# Fitting a helical minibinder to a loop on a methionine sulfoxide reductase

How do you grip a surface made mostly of loop? Glycines and prolines offer little side chain to enclose, exposed backbone needs hydrogen-bond partners, and lysines and arginines put charges at the ends of long, greasy stalks. That was the problem posed by this site on peptide-methionine (R)-S-oxide reductase from Dehalogenimonas.

The target sequence: MSLELSRKVDDDARTFNILTPEEERIIVHKGTEPPGTGKYNKFFREGIYRCKRCNTPLFKSDTKFDSGCGWPSFDDAIPGAVKEIPDPDGRRMEIVCAACGGHLGHVFRGEHKTPKDTRMCVNSLSIDFNPEKEPKK

The starting binder, 70 residues in three helices: VLNKNVIKLLHKMVKVSEKLQKEYSKEVEKAPNGKAAKKLERSIKAIARAISAIGIEFPEEYAEFMKGFQ

Computed backbone of the complex, before any changes:
């Protein structure tokens, strides 16, 4: 004997942030920002970069460096936070948020720009910066 | 033949955006969700949209412009 005792609350609508059309084009549809134009290109404040779609922490500020490539660049990710997927044409390796699959950008190796020899090239619209401490007012 | 004036324009637009990005970083430090930071963010986004629109109309010039960034 089973009774339907209560309505279930559906929380699925709150697992992802609401994206703007521009963010959706990048994160969902794998677009790329124009080079040199992202708000985080010349941004080196201390803190954490989270996935814009699901808020999962992805990169620490101490892995961010100025590669000169025109997009925010990181030499490492928080362990388990990003997933690498070959592009359909086999030329580049896409990086996505491991938790939600949202598009971040691409990873490049063999350039010898940092000791880790890794450049995770990320769209500013795919990430959201949070300071580790409350900023001064 | 590529229209070099379009390529030069795109690079100039990036230079203007870079100045706004540096100001954005300073304003975020003062007040992360403040009016000044948000105005700069909207301006940076508007420049990005304009560059994208030019790239749609001038795809070969946009591809050449892209080579400067790797």
């Amino acid at each position: 004997m089973s009774l339907e005792l209560s309505r279930k609350v559906d929380d699925d609508a709150r697992t992802f942030n609401i994206l703007t059309p521009e963010e959706e084009r990048i994160i969902v549809h794998k677009g790329t920002e124009p080079p040199g134009t992202g708000k985080y290109n010349k941004f080196f404040r201390e803190g954490i970069y989270r996935c814009k779609r699901c808020n999962t922490p992805l990169f620490k500020s101490d892995t961010k460096f100025d590669s000169g490539c025109g997009w925010p660049s990181f030499d490492d990710a928080i362990p388990g936070a990003v997933k690498e997927i070959p592009d359909p044409d086999g030329r580049r390796m896409e990086i996505v948020c491991a938790a939600c699959g949202g598009h971040l950008g691409h990873v490049f190796r063999g350039e010898h720009k940092t000791p880790k020899d890794t450049r995770m090239c990320v769209n500013s619209l795919s990430i959201d910066f949070n300071p580790e401490k409350e900023p001064k007012k | 033949v590529l229209n070099k004036n379009v390529i030069k324009l795109l690079h100039k637009m990036v230079k203007v955006s870079e100045k706004l990005q540096k100001e954005y970083s300073k304003e975020v430090e003062k007040a992360p969700n403040g009016k000044a930071a948000k105005k700069l963010e909207r301006s940076i986004k508007a420049i990005a949209r304009a560059i994208s629109a030019i790239g749609i109309e001038f795809p070969e010039e946009y591809a050449e412009f892209m080579k400067g960034f790797q």

Every structure here, and every effect on binding, came from a model's predictions rather than from measurement.

The binder's first helix ran along the target's loop from Gly36 to Arg45. Its second helix met target Glu22, Pro34, Thr37 and Lys39, and its third rested against target Pro35, Cys69, Gly70 and Trp71. Each trial mutated the best binder so far, the incumbent, and was compared with it.

## Trial 1: V28I and R49P

V28I with R49P ranked worse and was dropped. In helix 1, Ile28 still touched target Phe43 and Arg45 but lost valine's backbone hydrogen bond to that arginine. In helix 2, Pro49 gave up the salt bridge to target Glu22 and may have strained the helix. Either mutation could have been responsible.

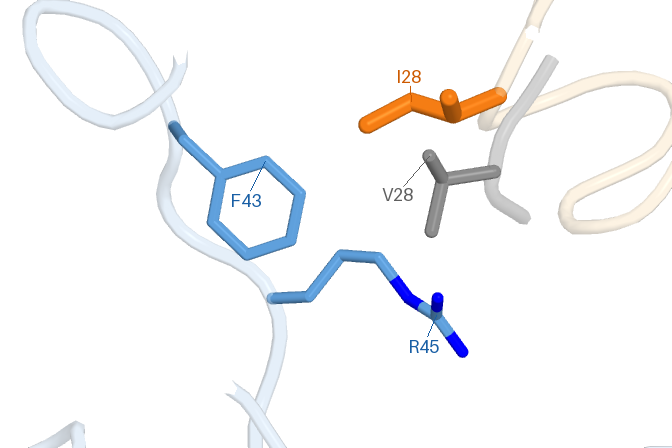
V28I beside target Phe43 and Arg45, with the old side chain gray, the new one orange and target residues blue. In every panel, a dashed line is a polar contact in that particular model; the description keeps to bonds found in a majority of the models.

## Trial 2: I44V

I44V was predicted to impair binding, so isoleucine stayed. Both side chains lay against target Lys39 from helix 2. Valine is one carbon shorter and perhaps covered the lysine's stalk less well.

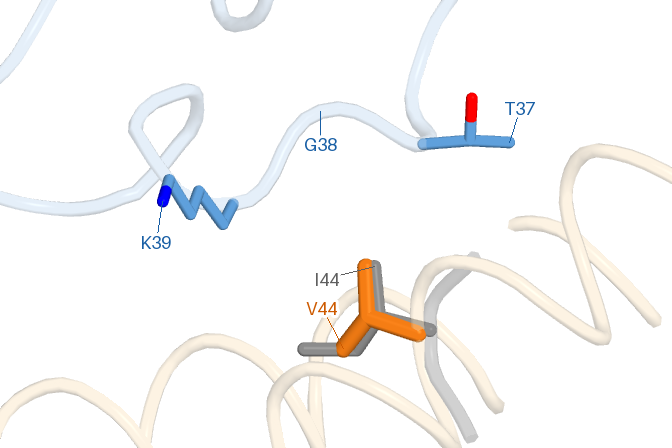
I44V with target Thr37, Gly38 and Lys39.

## Trial 3: V14Q and E29Y

V14Q and E29Y together ranked far worse and were discarded. In helix 1, Val14 had rested on target Gly36, and Glu29 on target Arg45. The model could not place the variant reliably, so we can only suspect that glutamine crowded the glycine or that the arginine missed its acidic neighbor.

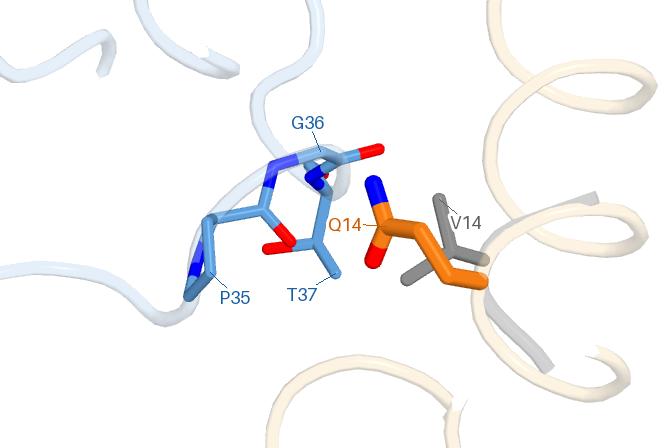
V14Q, overlaid on the earlier design's pose, near target Pro35, Gly36 and Thr37.

## Trial 4: K8R and Q21S

K8R with Q21S left the ranking essentially unchanged, and the incumbent stayed. Binder position 8 made no lasting contact either way. Gln21, in helix 1, had hydrogen-bonded to the backbone of target Gly36; serine bonded to that of Lys39 and Lys42 instead. Binder Ser17 and Ser25 also found target backbone, while binder Arg49 lost its salt bridge. Gains and losses may have cancelled.

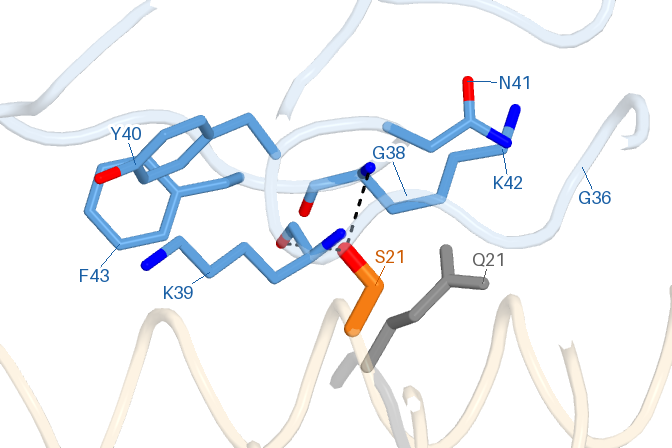
Q21S along the target loop from Gly36 to Phe43.

## Trial 5: K22E and S52H

The pair K22E and S52H was computed to be favorable and became the incumbent. Binder position 22 still lay against target Lys42, now with an opposite charge that plausibly relieved repulsion. In helix 2, Ser52 had only grazed target Pro34, whereas histidine reached target Arg25. The gain came despite the loss of binder Arg49's salt bridge, and could not be assigned to either mutation alone.

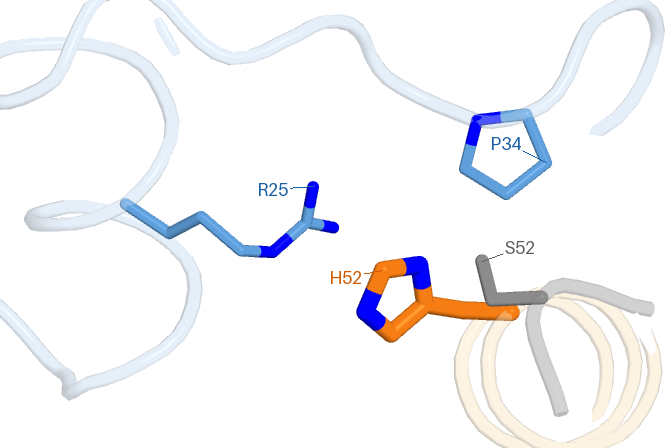
S52H with target Arg25 and Pro34.

## Trial 6: E18Q

E18Q was expected to hurt and was not kept. This helix 1 position still touched target Lys42, but an amide lacks the acid's attraction to lysine. Farther along, binder Ser25 and Glu29 lost their packing against target Phe43 and Arg45, suggesting a shift of the helix in this design.

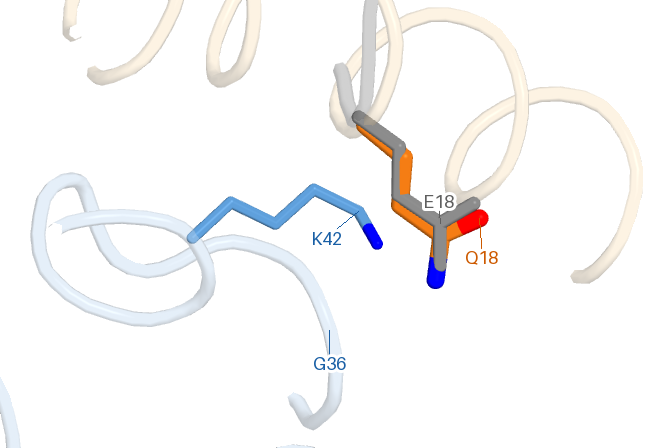
E18Q near target Gly36 and Lys42.

## Trial 7: A48G and H52S

Combining A48G with H52S ranked worse, leaving the incumbent in place. Binder Ala48 had sat against target Thr37, and His52 against target Arg25. Their smaller replacements only brushed the surface, so helix 2 probably fitted more loosely.

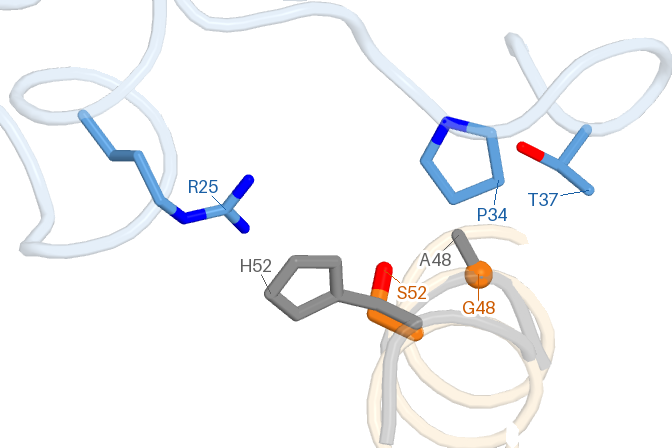
A48G and H52S facing target Arg25, Pro34 and Thr37.

## Trial 8: E18D, Q21H, K26Y and F69L

E18D, Q21H, K26Y and F69L were computed to be strongly unfavorable as a set, and were dropped. Binder Glu18 and Gln21 had held the target loop around Gly36 and Lys42, Lys26 had skimmed target Arg45, and Phe69 in helix 3 had covered target Pro35. No dependable arrangement of the complex emerged, so the cause remained unresolved.

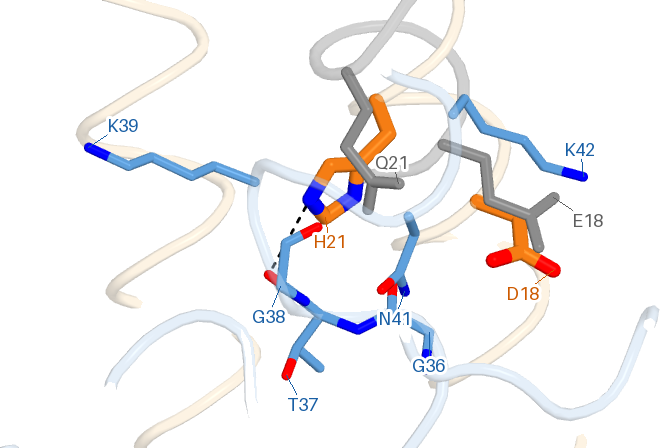
Q21H and E18D near target Gly36, Gly38, Lys39 and Lys42.

## Trial 9: A48P

A48P ranked far worse and was rejected. Proline kept alanine's contact with target Thr37 and added Pro34, but it lacks the backbone NH that a helix needs. Distortion of helix 2 was a likely cause, and on neighboring helix 1, binder Gln21 and Glu22 lost contact with target Lys42.

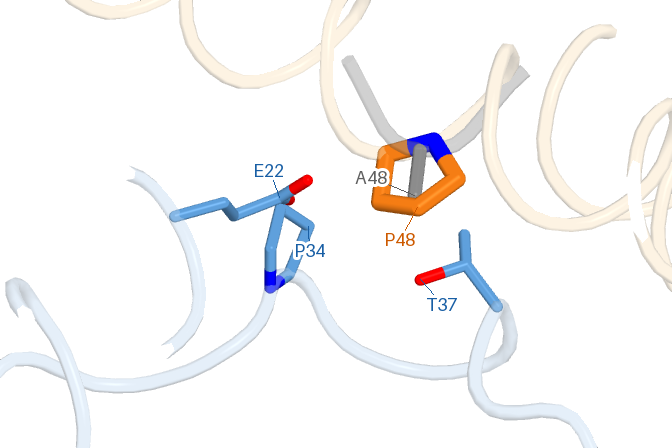
A48P with target Glu22, Pro34 and Thr37.

## Trial 10: Q21S

On its own, Q21S was predicted to impair binding and was set aside. Serine again exchanged the backbone of target Gly36 for that of Lys39 and Lys42. This time binder Ser17 gained no bond to Gly36, and binder His52 left target Arg25, so the exchange may not have paid for itself.

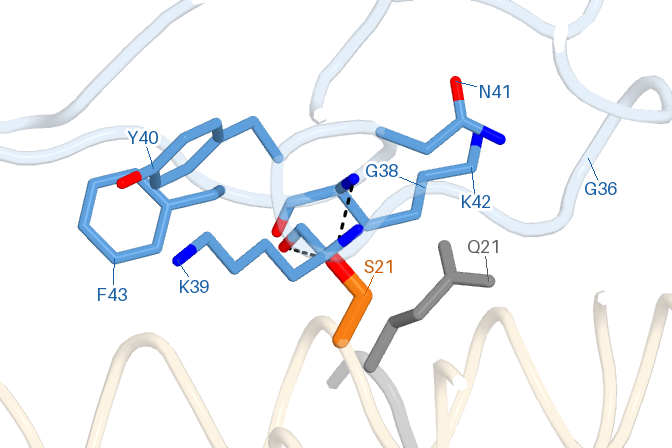
Q21S beside target Gly36, Gly38, Lys39 and Lys42.

## Trial 11: Y24E

Y24E ranked worse, and tyrosine stayed. From helix 1, its ring had lain against target Lys39 and Phe43. Glutamate held neither, despite the lysine's positive charge. This spot seemed to call for nonpolar surface more than an opposite charge.

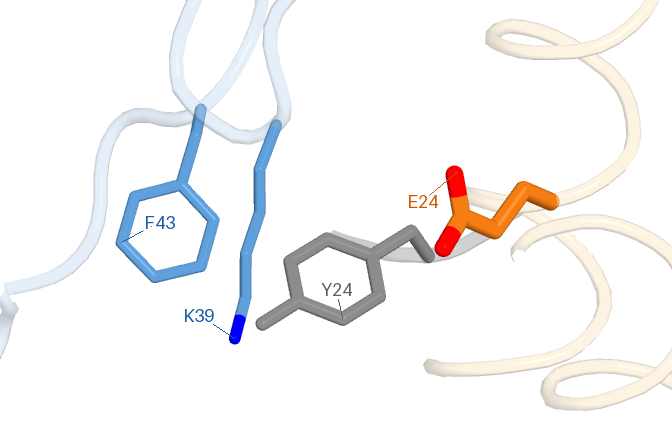
Y24E with target Lys39 and Phe43.

## Trial 12: Q21S and Y24L

Q21S with Y24L was expected to hurt greatly and was discarded. Binder Leu24 kept tyrosine's partners, target Lys39 and Phe43. Ser21 traded target Gly36 for the backbone of Lys39, Lys42 and Phe43, and binder Ser17 and Ser25 gained backbone bonds too. Binder His52 again lost target Arg25, but the contacts did not explain so large a drop.

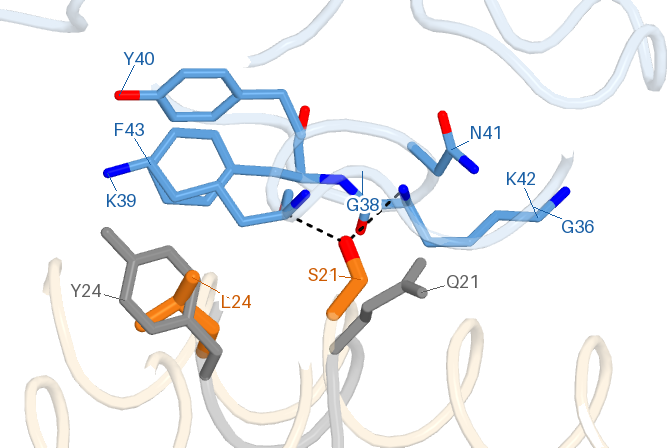
Q21S and Y24L along target Gly36 to Phe43.

## Trial 13: I51V

I51V was predicted to improve binding and gave a new incumbent. Isoleucine, in helix 2, had touched target Pro34. Valine touched both Pro34 and Thr37, while binder Ala48 lost its contact with that threonine. The shorter side chain may have let the helix settle more comfortably on the loop.

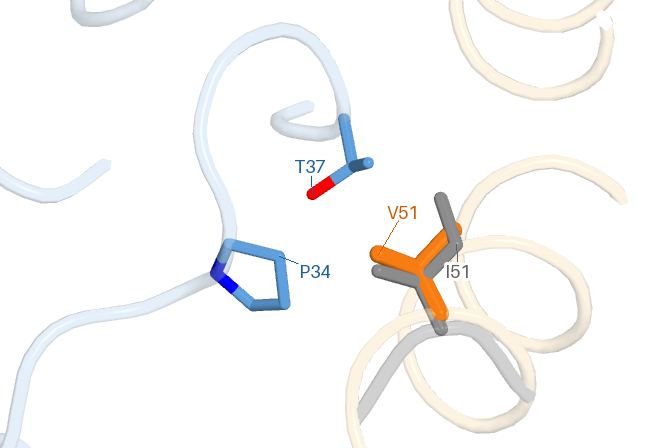
I51V against target Pro34 and Thr37.

## Trial 14: L9I, V14A, Q21S and K45R

L9I, V14A, Q21S and K45R ranked better together, and all were carried forward. Binder position 9 stayed clear of the target, and Ala14 only skimmed target Gly36, where valine had packed. Ser21 moved the hydrogen bonding from the backbone of target Gly36 and Gly38 to that of Lys39, Asn41 and Lys42, while binder Ser17 took over Gly36.

In helix 2, Lys45 had sat near the like charge of target Lys39. Arginine instead formed a salt bridge with target Glu33 and lay against target Leu125. That offered an appealing explanation, but no variant isolated it.

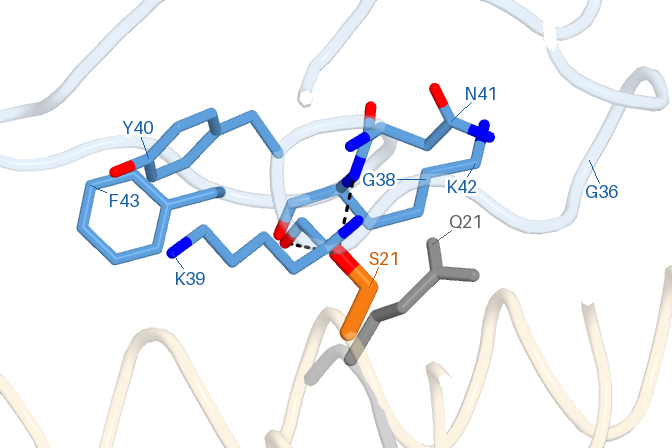
Q21S with target Gly36, Lys39, Asn41 and Lys42.

## Trial 15: E18Q

This time E18Q was computed to be about neutral, and glutamate stayed. Both side chains lay against target Gly36 and Lys42. Unlike in trial 6, no other contacts were lost, so the value of this charge apparently depended on the surrounding design.

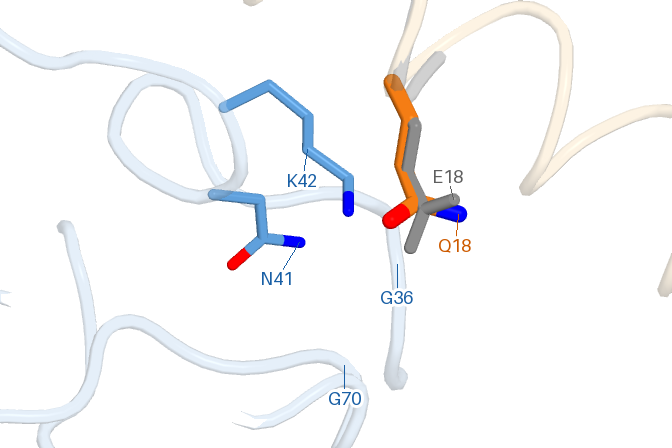
E18Q among target Gly36, Asn41, Lys42 and Gly70.

## Trial 16: E18N

E18N ranked about level with the incumbent and was not adopted. The shorter asparagine left target Gly36, kept Lys42 and hydrogen-bonded to Asn41, while binder Ala14 settled onto Gly36. It looked like an even exchange.

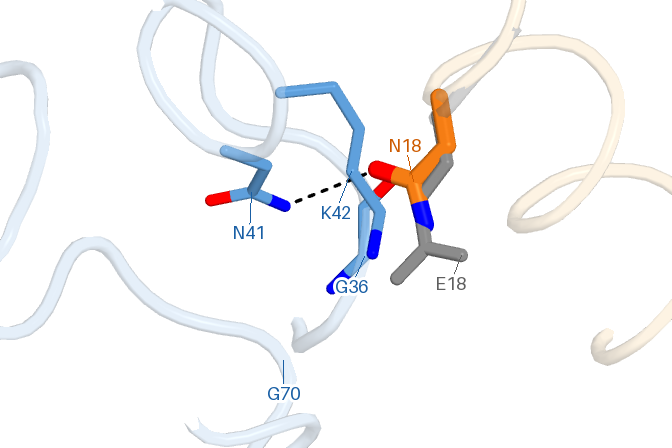
E18N among target Gly36, Asn41, Lys42 and Gly70.

## Trial 17: Y24L and A48G

Y24L with A48G made little predicted difference, and the incumbent remained. Binder Leu24 preserved the contacts with target Lys39 and Phe43. Gly48 loosened the touch on target Thr37, whose backbone gained a bond from binder Ser17. Both mutations had appeared in poorer variants, yet this background tolerated them together.

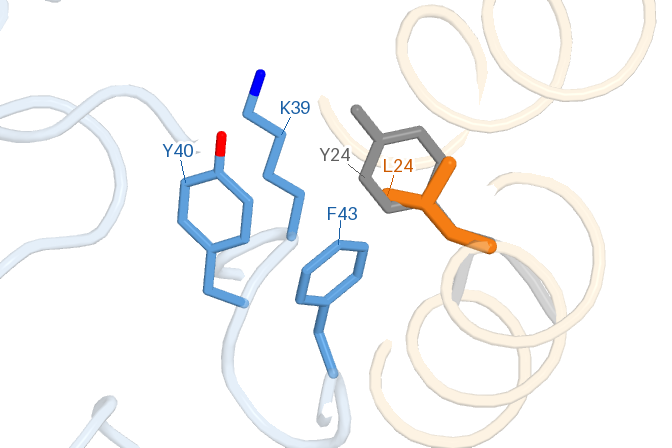
Y24L with target Lys39, Tyr40 and Phe43.

## Trial 18: E18K, Y24T, S25L and E29L

E18K, Y24T, S25L and E29L were predicted to impair binding severely and were dropped. The model found no trustworthy placement, but the old contacts suggested reasons. Binder Lys18 brought a like charge toward target Lys42, and Thr24 offered less surface to target Lys39 and Phe43. Leu25 lacked serine's hydrogen-bonding hydroxyl beside target Phe44 and Arg45, and Leu29 could not keep the salt bridge to that arginine. Their separate costs were unknown.

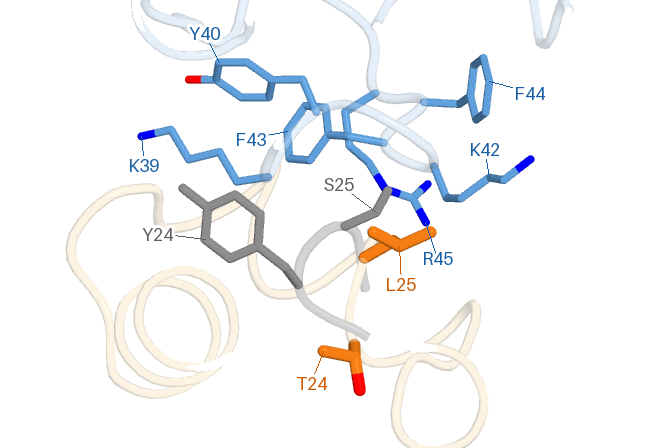
S25L and Y24T, overlaid on the earlier design's pose, near target Lys39, Phe43, Phe44 and Arg45.

## The resulting design

The best design came from trial 14 and carried L9I, V14A, Q21S, K22E, K45R, I51V and S52H. It ranked far better than the start, with a confidently predicted interface.

Its sequence: VLNKNVIKILHKMAKVSEKLSEEYSKEVEKAPNGKAAKKLERSIRAIARAVHAIGIEFPEEYAEFMKGFQ

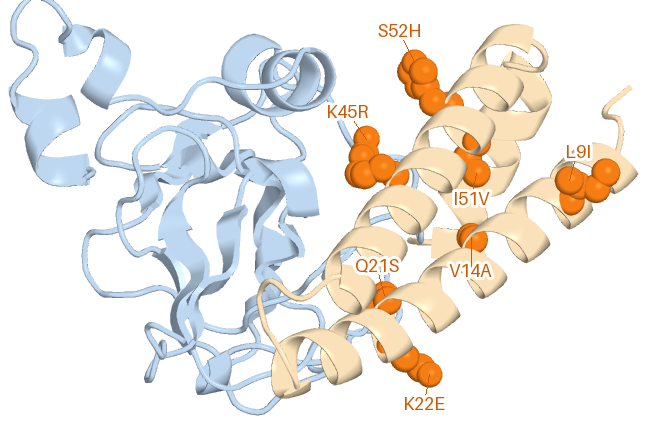
The whole final complex, with the target pale blue, the binder pale orange and side chains that differ from the start as orange spheres.

## What this target wants from a binder

Along helix 1, the predictions favored hydrogen bonds to the target loop's backbone, supplied by serines at binder positions 17, 21 and 25, although Ser21 was part of a gain only alongside other mutations. Position 24 suited a large hydrophobic side chain against target Lys39 and Phe43, with Val28 also meeting Phe43.

The favored design matched charges locally. Binder Glu18 and Glu22 faced target Lys42, Glu29 paired with target Arg45, and Glu41 with target Lys39. Binder Arg45 and Arg49 paired with target Glu33 and Glu22. Position 18 also accepted an amide in that design.

For packing, the predictions preferred isoleucine at binder position 44, on target Lys39, and valine at 51, on target Pro34 and Thr37, with a small residue at 48. In helix 3, Tyr62, Phe65, Met66 and Phe69 together covered target Pro34, Pro35 and Trp71, though none was tested alone.

The predictions argued against proline within helix 2, an acid at position 24 and shortening Ile44. Less directly, they warned against replacing several of helix 1's contact residues at once. They also favored judging each mutation in its current background, since the same change could rank differently once other positions had changed.